Q: One tryptophan stands out at this binding site, which lies on a VCBS repeat-containing protein from Streptomyces. The sequence used may be one domain of it. The binder is a 65-residue minibinder.
Target: MTPSTAYTSLGTGWNQYDVLTSPGDISGDGRADLIARQSSTGDVYLYKATSTGKLSAKVKIASKWTGYKKIVGAGDLNGDGDGDLLAQDKSNELWRYDGTATGKFKSRVKVFNDWGPSYNVIVGVGDITGDGRADIVSRDTFGTVWRNNGNGKGSFGGRTKIATGWQGYKGLF
Starting binder: MKRRYRYKVFLFRKGKNGDRPILSLPGIFEGTADEVAREFFEEYPNVSHVIILMEDDSLRSYPRQ

The predicted pose of the binder on its target:
């Protein structure tokens, strides 16, 4: 009985955040960073991973991101080597924030002209199959899971059904 | 007779420039966080790291052994 699967505790107090996600590395240190949005203010904080597997002191990197109902770390979407975010606003439009190596994001870019009625909620973004290009995974109101393949240049193609209901991920829930 | 817990699970894979996110999965899971992390590592060879937000507000970081 040694469930001593090696892990690092990152402490408590995380329920103050309604968004917790990783864009990958936006600080230039080669380690994936964490982004957290404080639910009470919409303020967004960066936590850097340390060489000892802990987190740095938080740094506020944006204020009042209350207009986004979903923020998902996406890895490098545009090929620049820095981590990126996708953010879905309350009008269901989808925005990309390109990371830098300095712990900051560039100004947002609209990803699709109309994400809203075609897609419901972003579940995740990343290279799920290991093919080197990040993909968007989303779930519609009927529980169907869709994938939009990335082109490595910050844009995405049309959707492909990858599961009916949660069948592709059902054993995980 | 497995117990169920509410977790938020974050999955990562290795990329050219460090770990890259794959998915985040909030929900009800069977088993402890250690068991859940192990099952993700066993079932998905491309998962390099698992982070789990526990019901008690603590956050655990599990690298692949």
């Amino acid at each position: 009985m040694t469930p001593s699967t090696a892990y690092t505790s990152l402490g408590t107090g995380w329920n103050q955040y309604d968004v917790l996600t990783s864009p990958g590395d936006i600080s230039g240190d080669g380690r994936a960073d964490l982004i957290a949005r404080q639910s009470s203010t919409g303020d967004v904080y960066l936590y850097k991973a340390t060489s000892t597997g802990k987190l740095s002191a938080k740094v506020k990197i944006a204020s009042k991101w209350t207009g986004y109902k979903k923020i998902v770390g996406a890895g490098d979407l545009n090929g620049d080597g820095d981590g990126d975010l996708l953010a879905q606003d309350k009008s269901n439009e989808l925005w990309r924030y390109d990371g830098t190596a300095t712990g900051k994001f560039k100004s947002r870019v609209k990803v699709f002209n109309d994400w809203g009625p075609s897609y419901n909620v972003i579940v995740g973004v990343g290279d799920i199959t290991g093919d080197g290009r990040a993909d968007i995974v989303s779930r519609d109101t009927f529980g169907t899971v869709w994938r939009n393949n990335g082109n490595g240049k910050g844009s995405f193609g049309g959707r492909t059904k990858i599961a009916t209901g949660w069948q592709g991920y059902k054993g995980l829930f | 007779m497995k117990r169920r817990y509410r977790y938020k699970v974050f999955l990562f894979r290795k990329g050219k420039n460090g770990d890259r996110p794959i998915l985040s999965l909030p929900g009800i899971f069977e088993g402890t966080a250690d068991e859940v992390a192990r099952e993700f590592f066993e079932e998905y060879p491309n998962v390099s790291h698992v982070i789990i937000l526990m019901e008690d507000d603590s956050l655990r970081s599990y690298p692949r052994q």
Where is that tryptophan, and what lies around it?

A: It is W14, a large aromatic residue in a short helical stretch beside N15. Near it in sequence are two strands, T8 to G11 and L20 to S22. Loops add P23, D25 and R31, and later D127 and F173. So the site mixes greasy patches, exposed backbone and a few charges. Everything here about structure and binding is computed, read from how a structure prediction model scores the interface; nothing was measured.

Q: Start with Y62G, in the binder's strand 4. What happens to predicted binding if we go with it?

A: The model can't settle how the starting binder sits, so Y62's contacts are unknown. Binding is predicted to get weaker, and the start remains the running best. G62 isn't placed reliably either, so the contacts can't explain the drop. All that's certain is that glycine removes a large aromatic side chain.

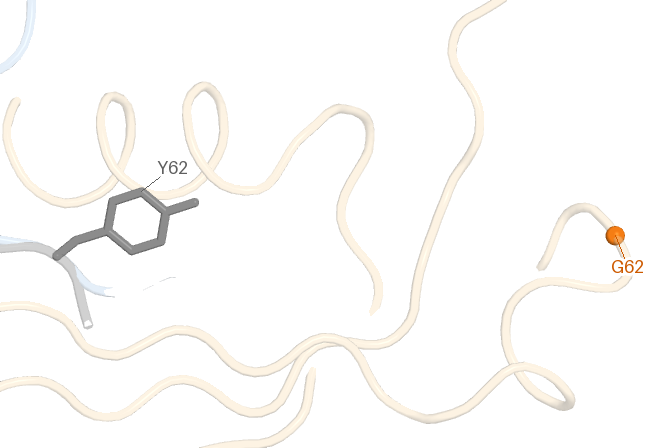
Close-up of Y62G, with the old side chain gray and the new residue orange; target residues would be blue, but none is close enough to be drawn. Throughout, dashed lines are the polar contacts of just the one model drawn; the text follows the consensus of the predictions, so the two can differ.

Q: Next is S24Q, in strand 2, where the serine's contacts are equally unclear. Is predicted binding tighter or looser?

A: Much tighter, by prediction, and this mutant becomes the running best. Q24's side chain hydrogen-bonds to the target's T21 and to the backbone of S22 and G73. The likely reason is reach: glutamine is longer than serine and still polar, which suits exposed backbone.

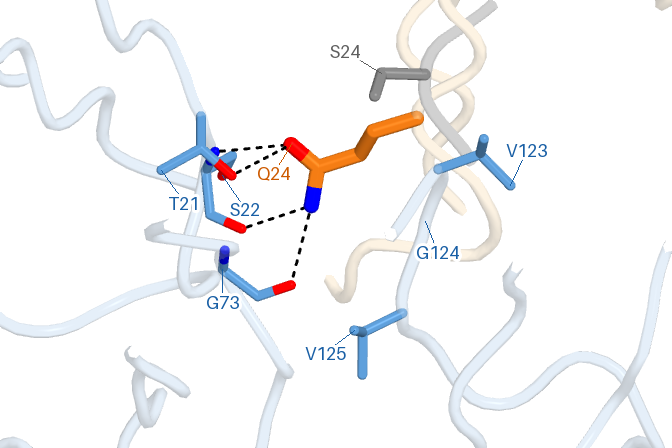
Close-up of S24Q, with the target's T21, S22, G73, V123, G124 and V125.

Q: Now I22L/E30Y, both in strand 2. I22 rests against the target's I128, while E30 has no steady contact. Would this mutant outcompete the running best for the target?

A: No, it would plausibly lose, so the running best stays. L22 only grazes V125, G126 and D127, Y30 finds nothing steady, and the neighbouring P21 loses its backbone pairing with D127. Leucine's different shape may suit this spot less well, but the two mutations can't be separated.

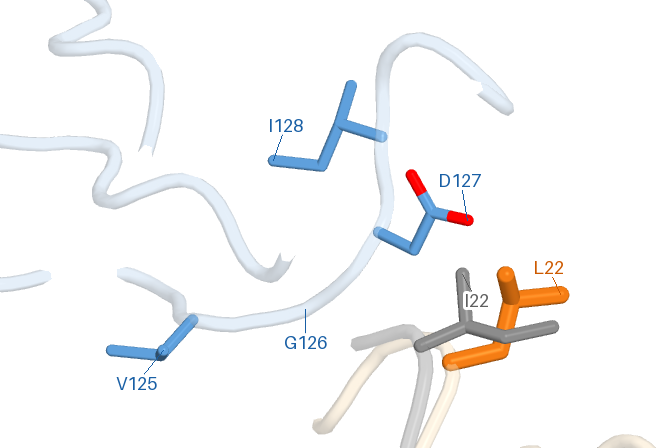
Close-up of I22L, with the target's V125, G126, D127 and I128.

Q: Take F12L, in strand 1. F12 lies against the target's S22 and A32. Is it likely to gain or lose affinity?

A: Likely to lose a lot of affinity, so the prediction leaves the running best in place. L12 makes only slight contact with the same two residues, and contacts from D19, R20 and P21 disappear too. Leucine lacks phenylalanine's flat ring, which probably covered this small patch better.

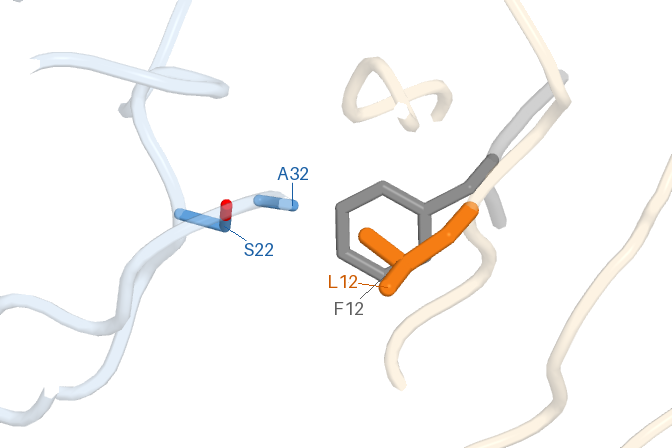
Close-up of F12L, with the target's S22 and A32.

Q: What about V36M/S58Q/L59T? V36, in helix 1, has no steady contact. In strand 4, S58 brushes G11, T12 and W14, while L59 pairs by backbone with L10 and G11 and nestles against L10, W14 and L20. Does the trio raise predicted binding?

A: It doesn't; it lowers it sharply, and the running best stands. The model no longer places the binder reliably, so there are no new contacts to read. Threonine is smaller and more polar than leucine, a doubtful match for that greasy patch, but no single mutation can be blamed.

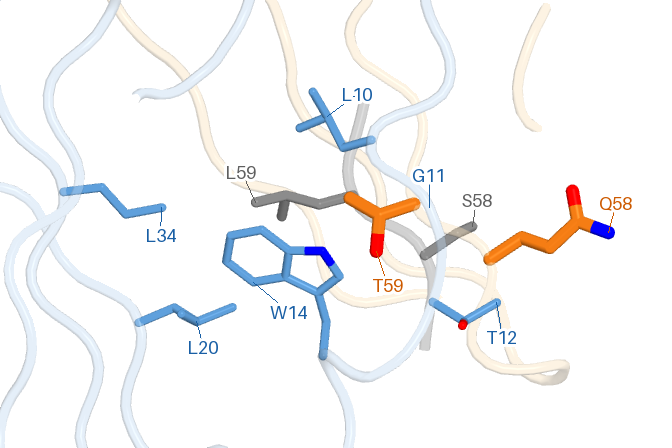
Close-up of S58Q and L59T, with the target's L10, G11, T12, W14, L20 and L34.

Q: E39N/E43D changes two helix 1 residues, neither in steady contact with the target. Does it compromise predicted binding relative to the running best?

A: Yes, badly, according to the model, so the mutant is dropped. N39 and D43 don't touch the target steadily either. Elsewhere, L23 loses its contact with I128, but nothing in the contacts shows why these two mutations should cost so much.

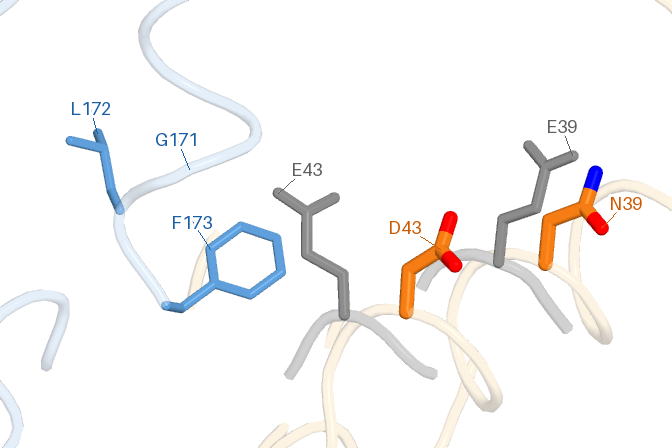
Close-up of E39N and E43D, with the target's G171, L172 and F173.

Q: Next, P21Y in strand 2. P21 sits against the target's P23 and G75 and pairs by backbone with D127. What happens to predicted binding if we go with it?

A: It is predicted to get much weaker, and the running best is unchanged. Y21 leans on S22 and G73 instead, and the whole pose shifts. K8 loses its hydrogen bond to the backbone of L20, and D19 loses its contacts with G30 and R31. Tyrosine is probably too bulky for the proline's place.

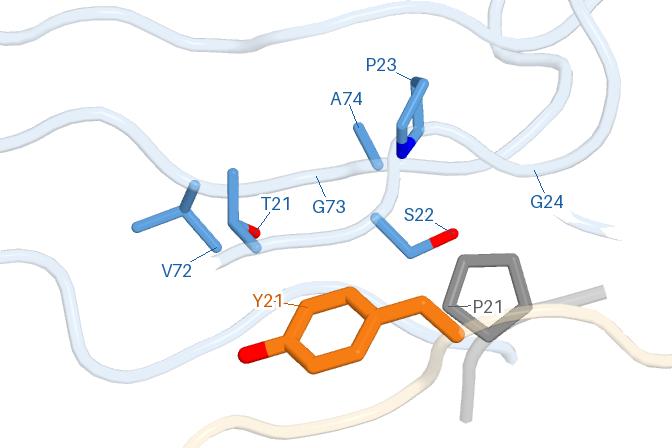
Close-up of P21Y, with the target's T21, S22, P23, G24, V72, G73 and A74.

Q: Then F10M/S58E. F10, in strand 1, covers the target's L20 and T21; S58 still only brushes G11, T12 and W14. Is predicted binding tighter or looser?

A: Tighter, the model predicts, so M10 and E58 join Q24 in the running best. M10 keeps its hold on L20, and E58 hydrogen-bonds to S9, though P21's backbone pairing with D127 is lost. Glutamate's longer, polar side chain probably helps it reach S9, but the gain belongs to the pair.

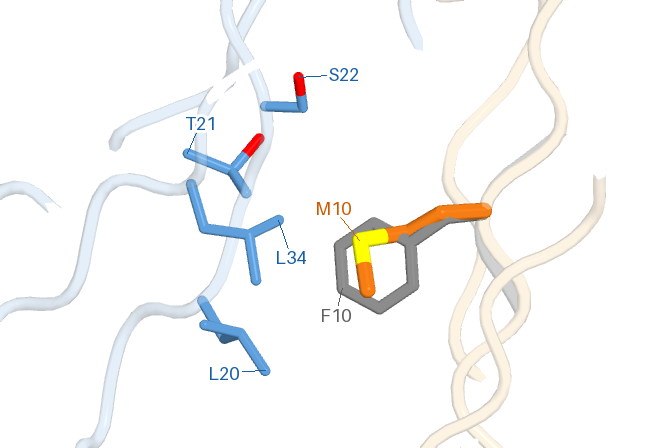
Close-up of F10M, with the target's L20, T21, S22 and L34.

Q: Y44F removes one hydroxyl from a loop residue that touches the target's F173. Would this mutant outcompete the running best?

A: Plausibly not; the two look evenly matched, and the running best stays. F44 has no steady contact, so the touch on F173 seems to contribute little.

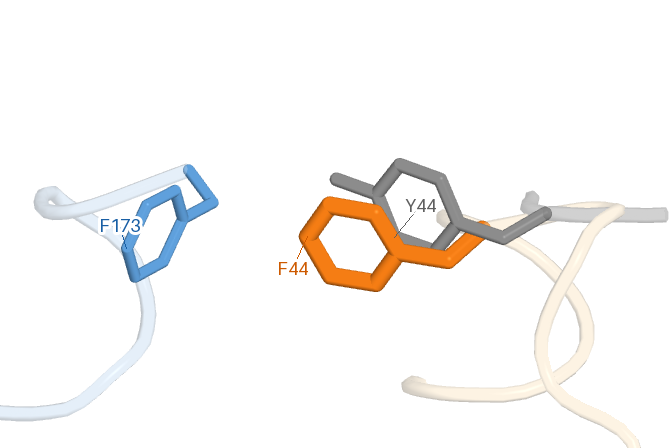
Close-up of Y44F, with the target's F173.

Q: Back to strand 1 with F12K. F12 still covers S22 and A32. Is affinity likely gained or lost?

A: Probably lost, and by a large margin, so this mutant isn't kept. K12 merely skims A32. Q24 swaps its bond to the backbone of S22 for one to the backbone of L20, while K8 and D19 lose hydrogen bonds. A charged, flexible chain is likely a poor replacement for an aromatic ring here.

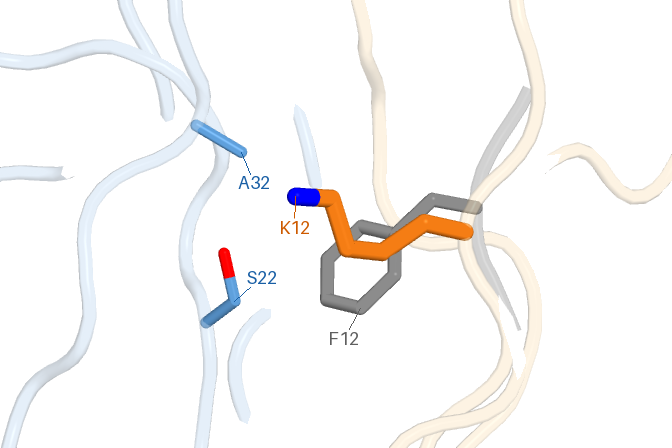
Close-up of F12K, with the target's S22 and A32.

Q: I28V/S61T is another pair. I28, in strand 2, has no steady contact. S61, in strand 4, pairs by backbone with the target's T8 and touches L10. Does the pair raise predicted binding?

A: It doesn't; predicted binding is flat, and the running best stays. V28 still touches nothing steadily. T61 keeps the pairing and the L10 contact and adds one with T8, as its extra methyl might allow.

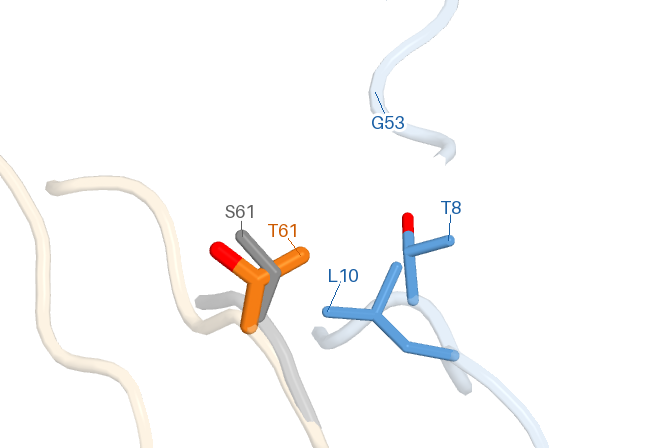
Close-up of S61T, with the target's T8, L10 and G53.

Q: S61T returns in N17K/E35D/S61T. N17, in a loop, rests on the target's G81; E35, in helix 1, has no steady contact; S61 is as before. Does this compromise predicted binding?

A: No, it is predicted to match the running best, which is kept. K17 stays on G81, D35 remains without contact, and T61 again touches both T8 and L10. Y44 gains a contact with Y169 while D34 loses one with T5, perhaps a rough balance.

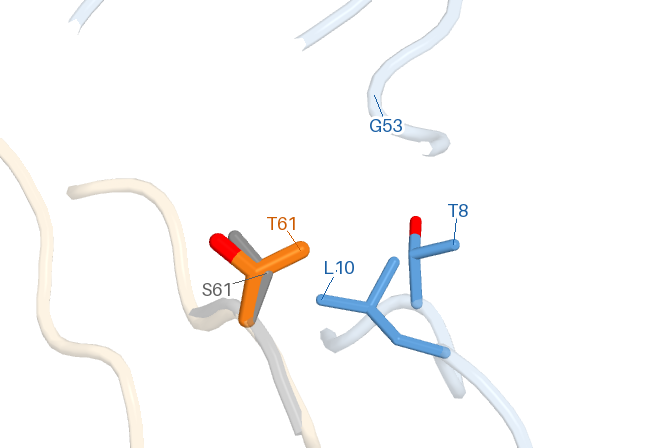
Close-up of S61T, with the target's T8, L10 and G53.

Q: What happens to predicted binding with F12W/F29L? F12 covers S22 and A32, and F29, in strand 2, meets the target's Y169.

A: It gets much weaker in the model, so neither mutation is carried forward. W12 still covers S22 and A32, but L29 has no steady contact, and hydrogen bonds from K8 and D19 go. Losing an aromatic partner for Y169 may matter, yet the larger ring at position 12 could be equally to blame.

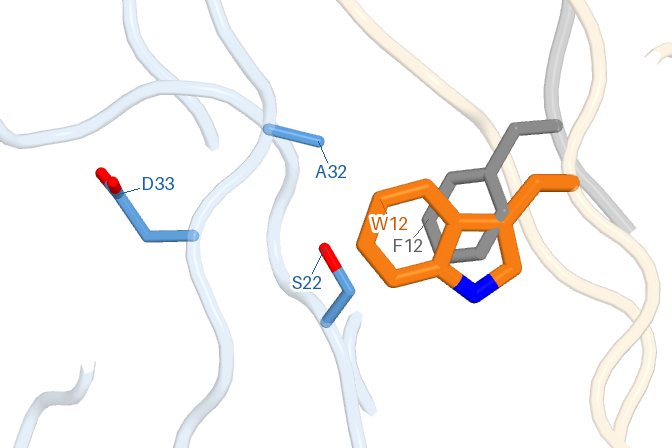
Close-up of F12W, with the target's S22, A32 and D33.

Q: Now F40T/D57Q/R60F. F40, in helix 1, touches Y169. In strand 4, D57 hydrogen-bonds to the backbone of G13, W14 and N15, and R60 bonds to Y7. Is predicted binding tighter or looser?

A: Far looser, by prediction, and the running best holds. The model can't place this mutant dependably, so new contacts are unreadable. D57Q gives up a negative charge and R60F a positive one, which could undo those polar contacts, but the three mutations can't be told apart.

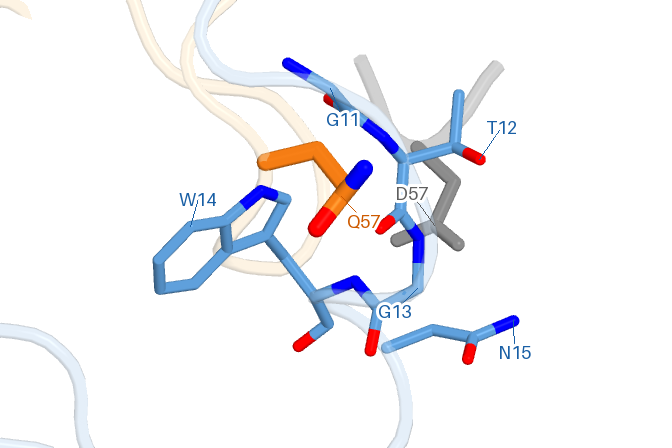
Close-up of D57Q, with the variant laid onto the earlier design's pose and the target's G11, T12, G13, W14 and N15.

Q: I22V/Q24E revisits strand 2. I22 now leans on F173, and Q24 hydrogen-bonds to T21 and to the backbone of S22 and G73. Would this mutant outcompete the running best?

A: Plausibly not; they look level, so I22 and Q24 stay. V22 lightly touches several residues from V125 to F173. E24 keeps its bond to T21 but loses those to the S22 and G73 backbone. Glutamate is about glutamine's size and still polar, which may be why the swap is tolerated.

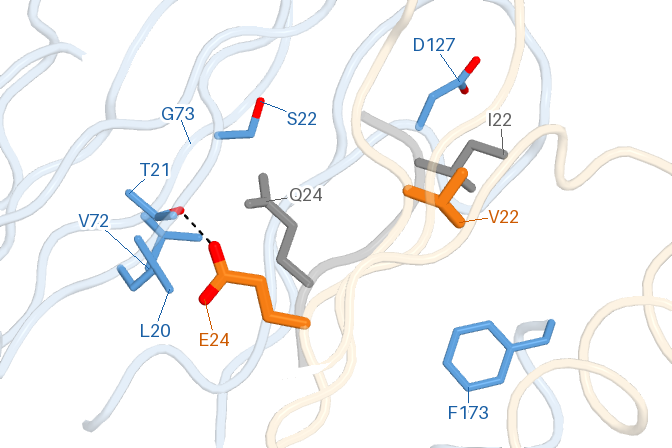
Close-up of I22V and Q24E, with the target's L20, T21, S22, V72, G73, D127 and F173.

Q: Consider G18Q/P63M/Q65L. G18, in a loop, grazes the target's G30; P63, in strand 4, grazes A6 and Y7; Q65, near the end, grazes A6. Is affinity likely gained or lost?

A: Likely lost, so the running best is kept. Yet Q18 now touches D25 and G30 and bonds to the backbone of G81, L65 meets S4, and M63 skims S4 and A6. More contacts accompany weaker predicted binding, and the contacts don't say why.

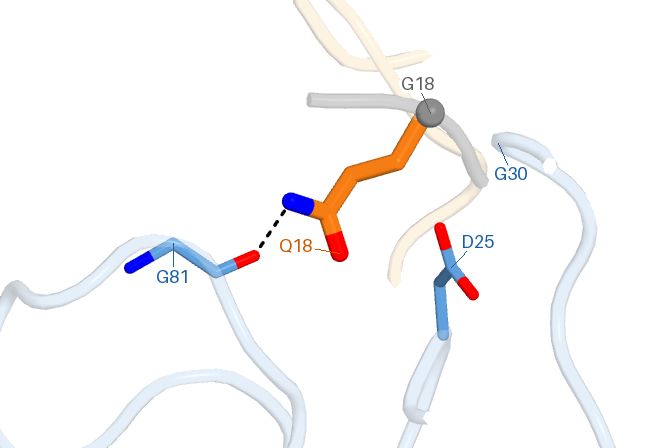
Close-up of G18Q, with the target's D25, G30 and G81.

Q: And K8L/R20E/S61T? K8, in strand 1, hydrogen-bonds to the backbone of L20. R20, in strand 2, just reaches G132. S61 pairs with T8 and touches L10. Does the trio raise predicted binding?

A: It does, and all three mutations enter the running best. L8 lies against L20, E20 has no steady contact, and T61 holds T8 and L10. D19 gains a bond to the backbone of A32, and D34 a backbone bond to T5. Leucine on leucine is a sound greasy match, but the credit is shared.

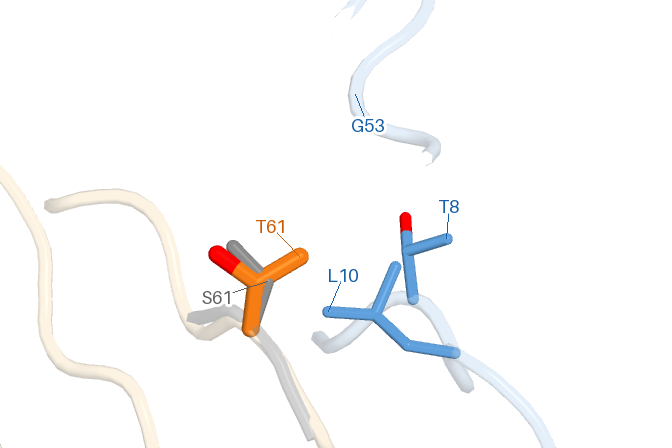
Close-up of S61T, with the target's T8, L10 and G53.

Q: Which design is the overall best?

A: This last mutant, carrying K8L, F10M, R20E, S24Q, S58E and S61T. It is predicted to bind far better than the start, with a confidently modelled interface.
Final binder: MKRRYRYLVMLFRKGKNGDEPILQLPGIFEGTADEVAREFFEEYPNVSHVIILMEDDELRTYPRQ

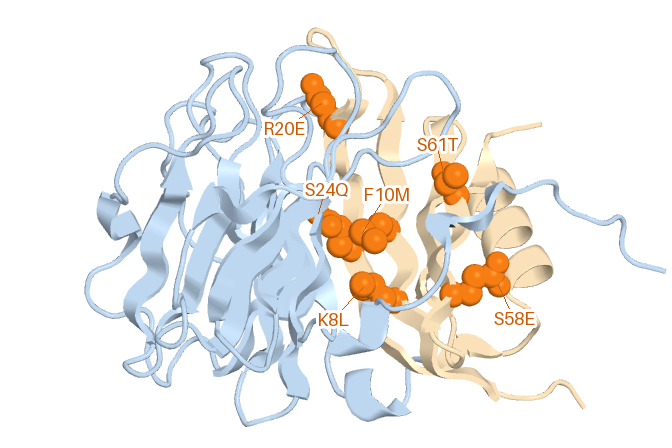
The whole final complex, with the target pale blue, the binder pale orange and the side chains that differ from the start shown as orange spheres.

Q: So what does this target want from a binder?

A: The predictions favor greasy side chains where strands 1 and 4 meet the target's leucines and W14: L8 and M10 over L20, L59 against L10, W14 and L20. Position 12 favors phenylalanine over S22 and A32; leucine and lysine each fared far worse alone, and tryptophan did so alongside F29L.

Exposed backbone and polar residues call for polar partners of the right length. Q24 has the clearest support, since S24Q was tested alone. D57 at G13 to N15, E58 at S9 and R60 at Y7 fit the same idea, though they were only tested in combinations. R13 also forms a salt bridge with D127 in the final model.

In strand 2, keep the compact P21. Isoleucine serves at 22, and valine looks tolerable. T61 is compatible with good predicted binding but unproven as a help. Avoid treating residues without contacts as free to change, as E39N/E43D warns, and don't assume that extra contacts bring a better prediction.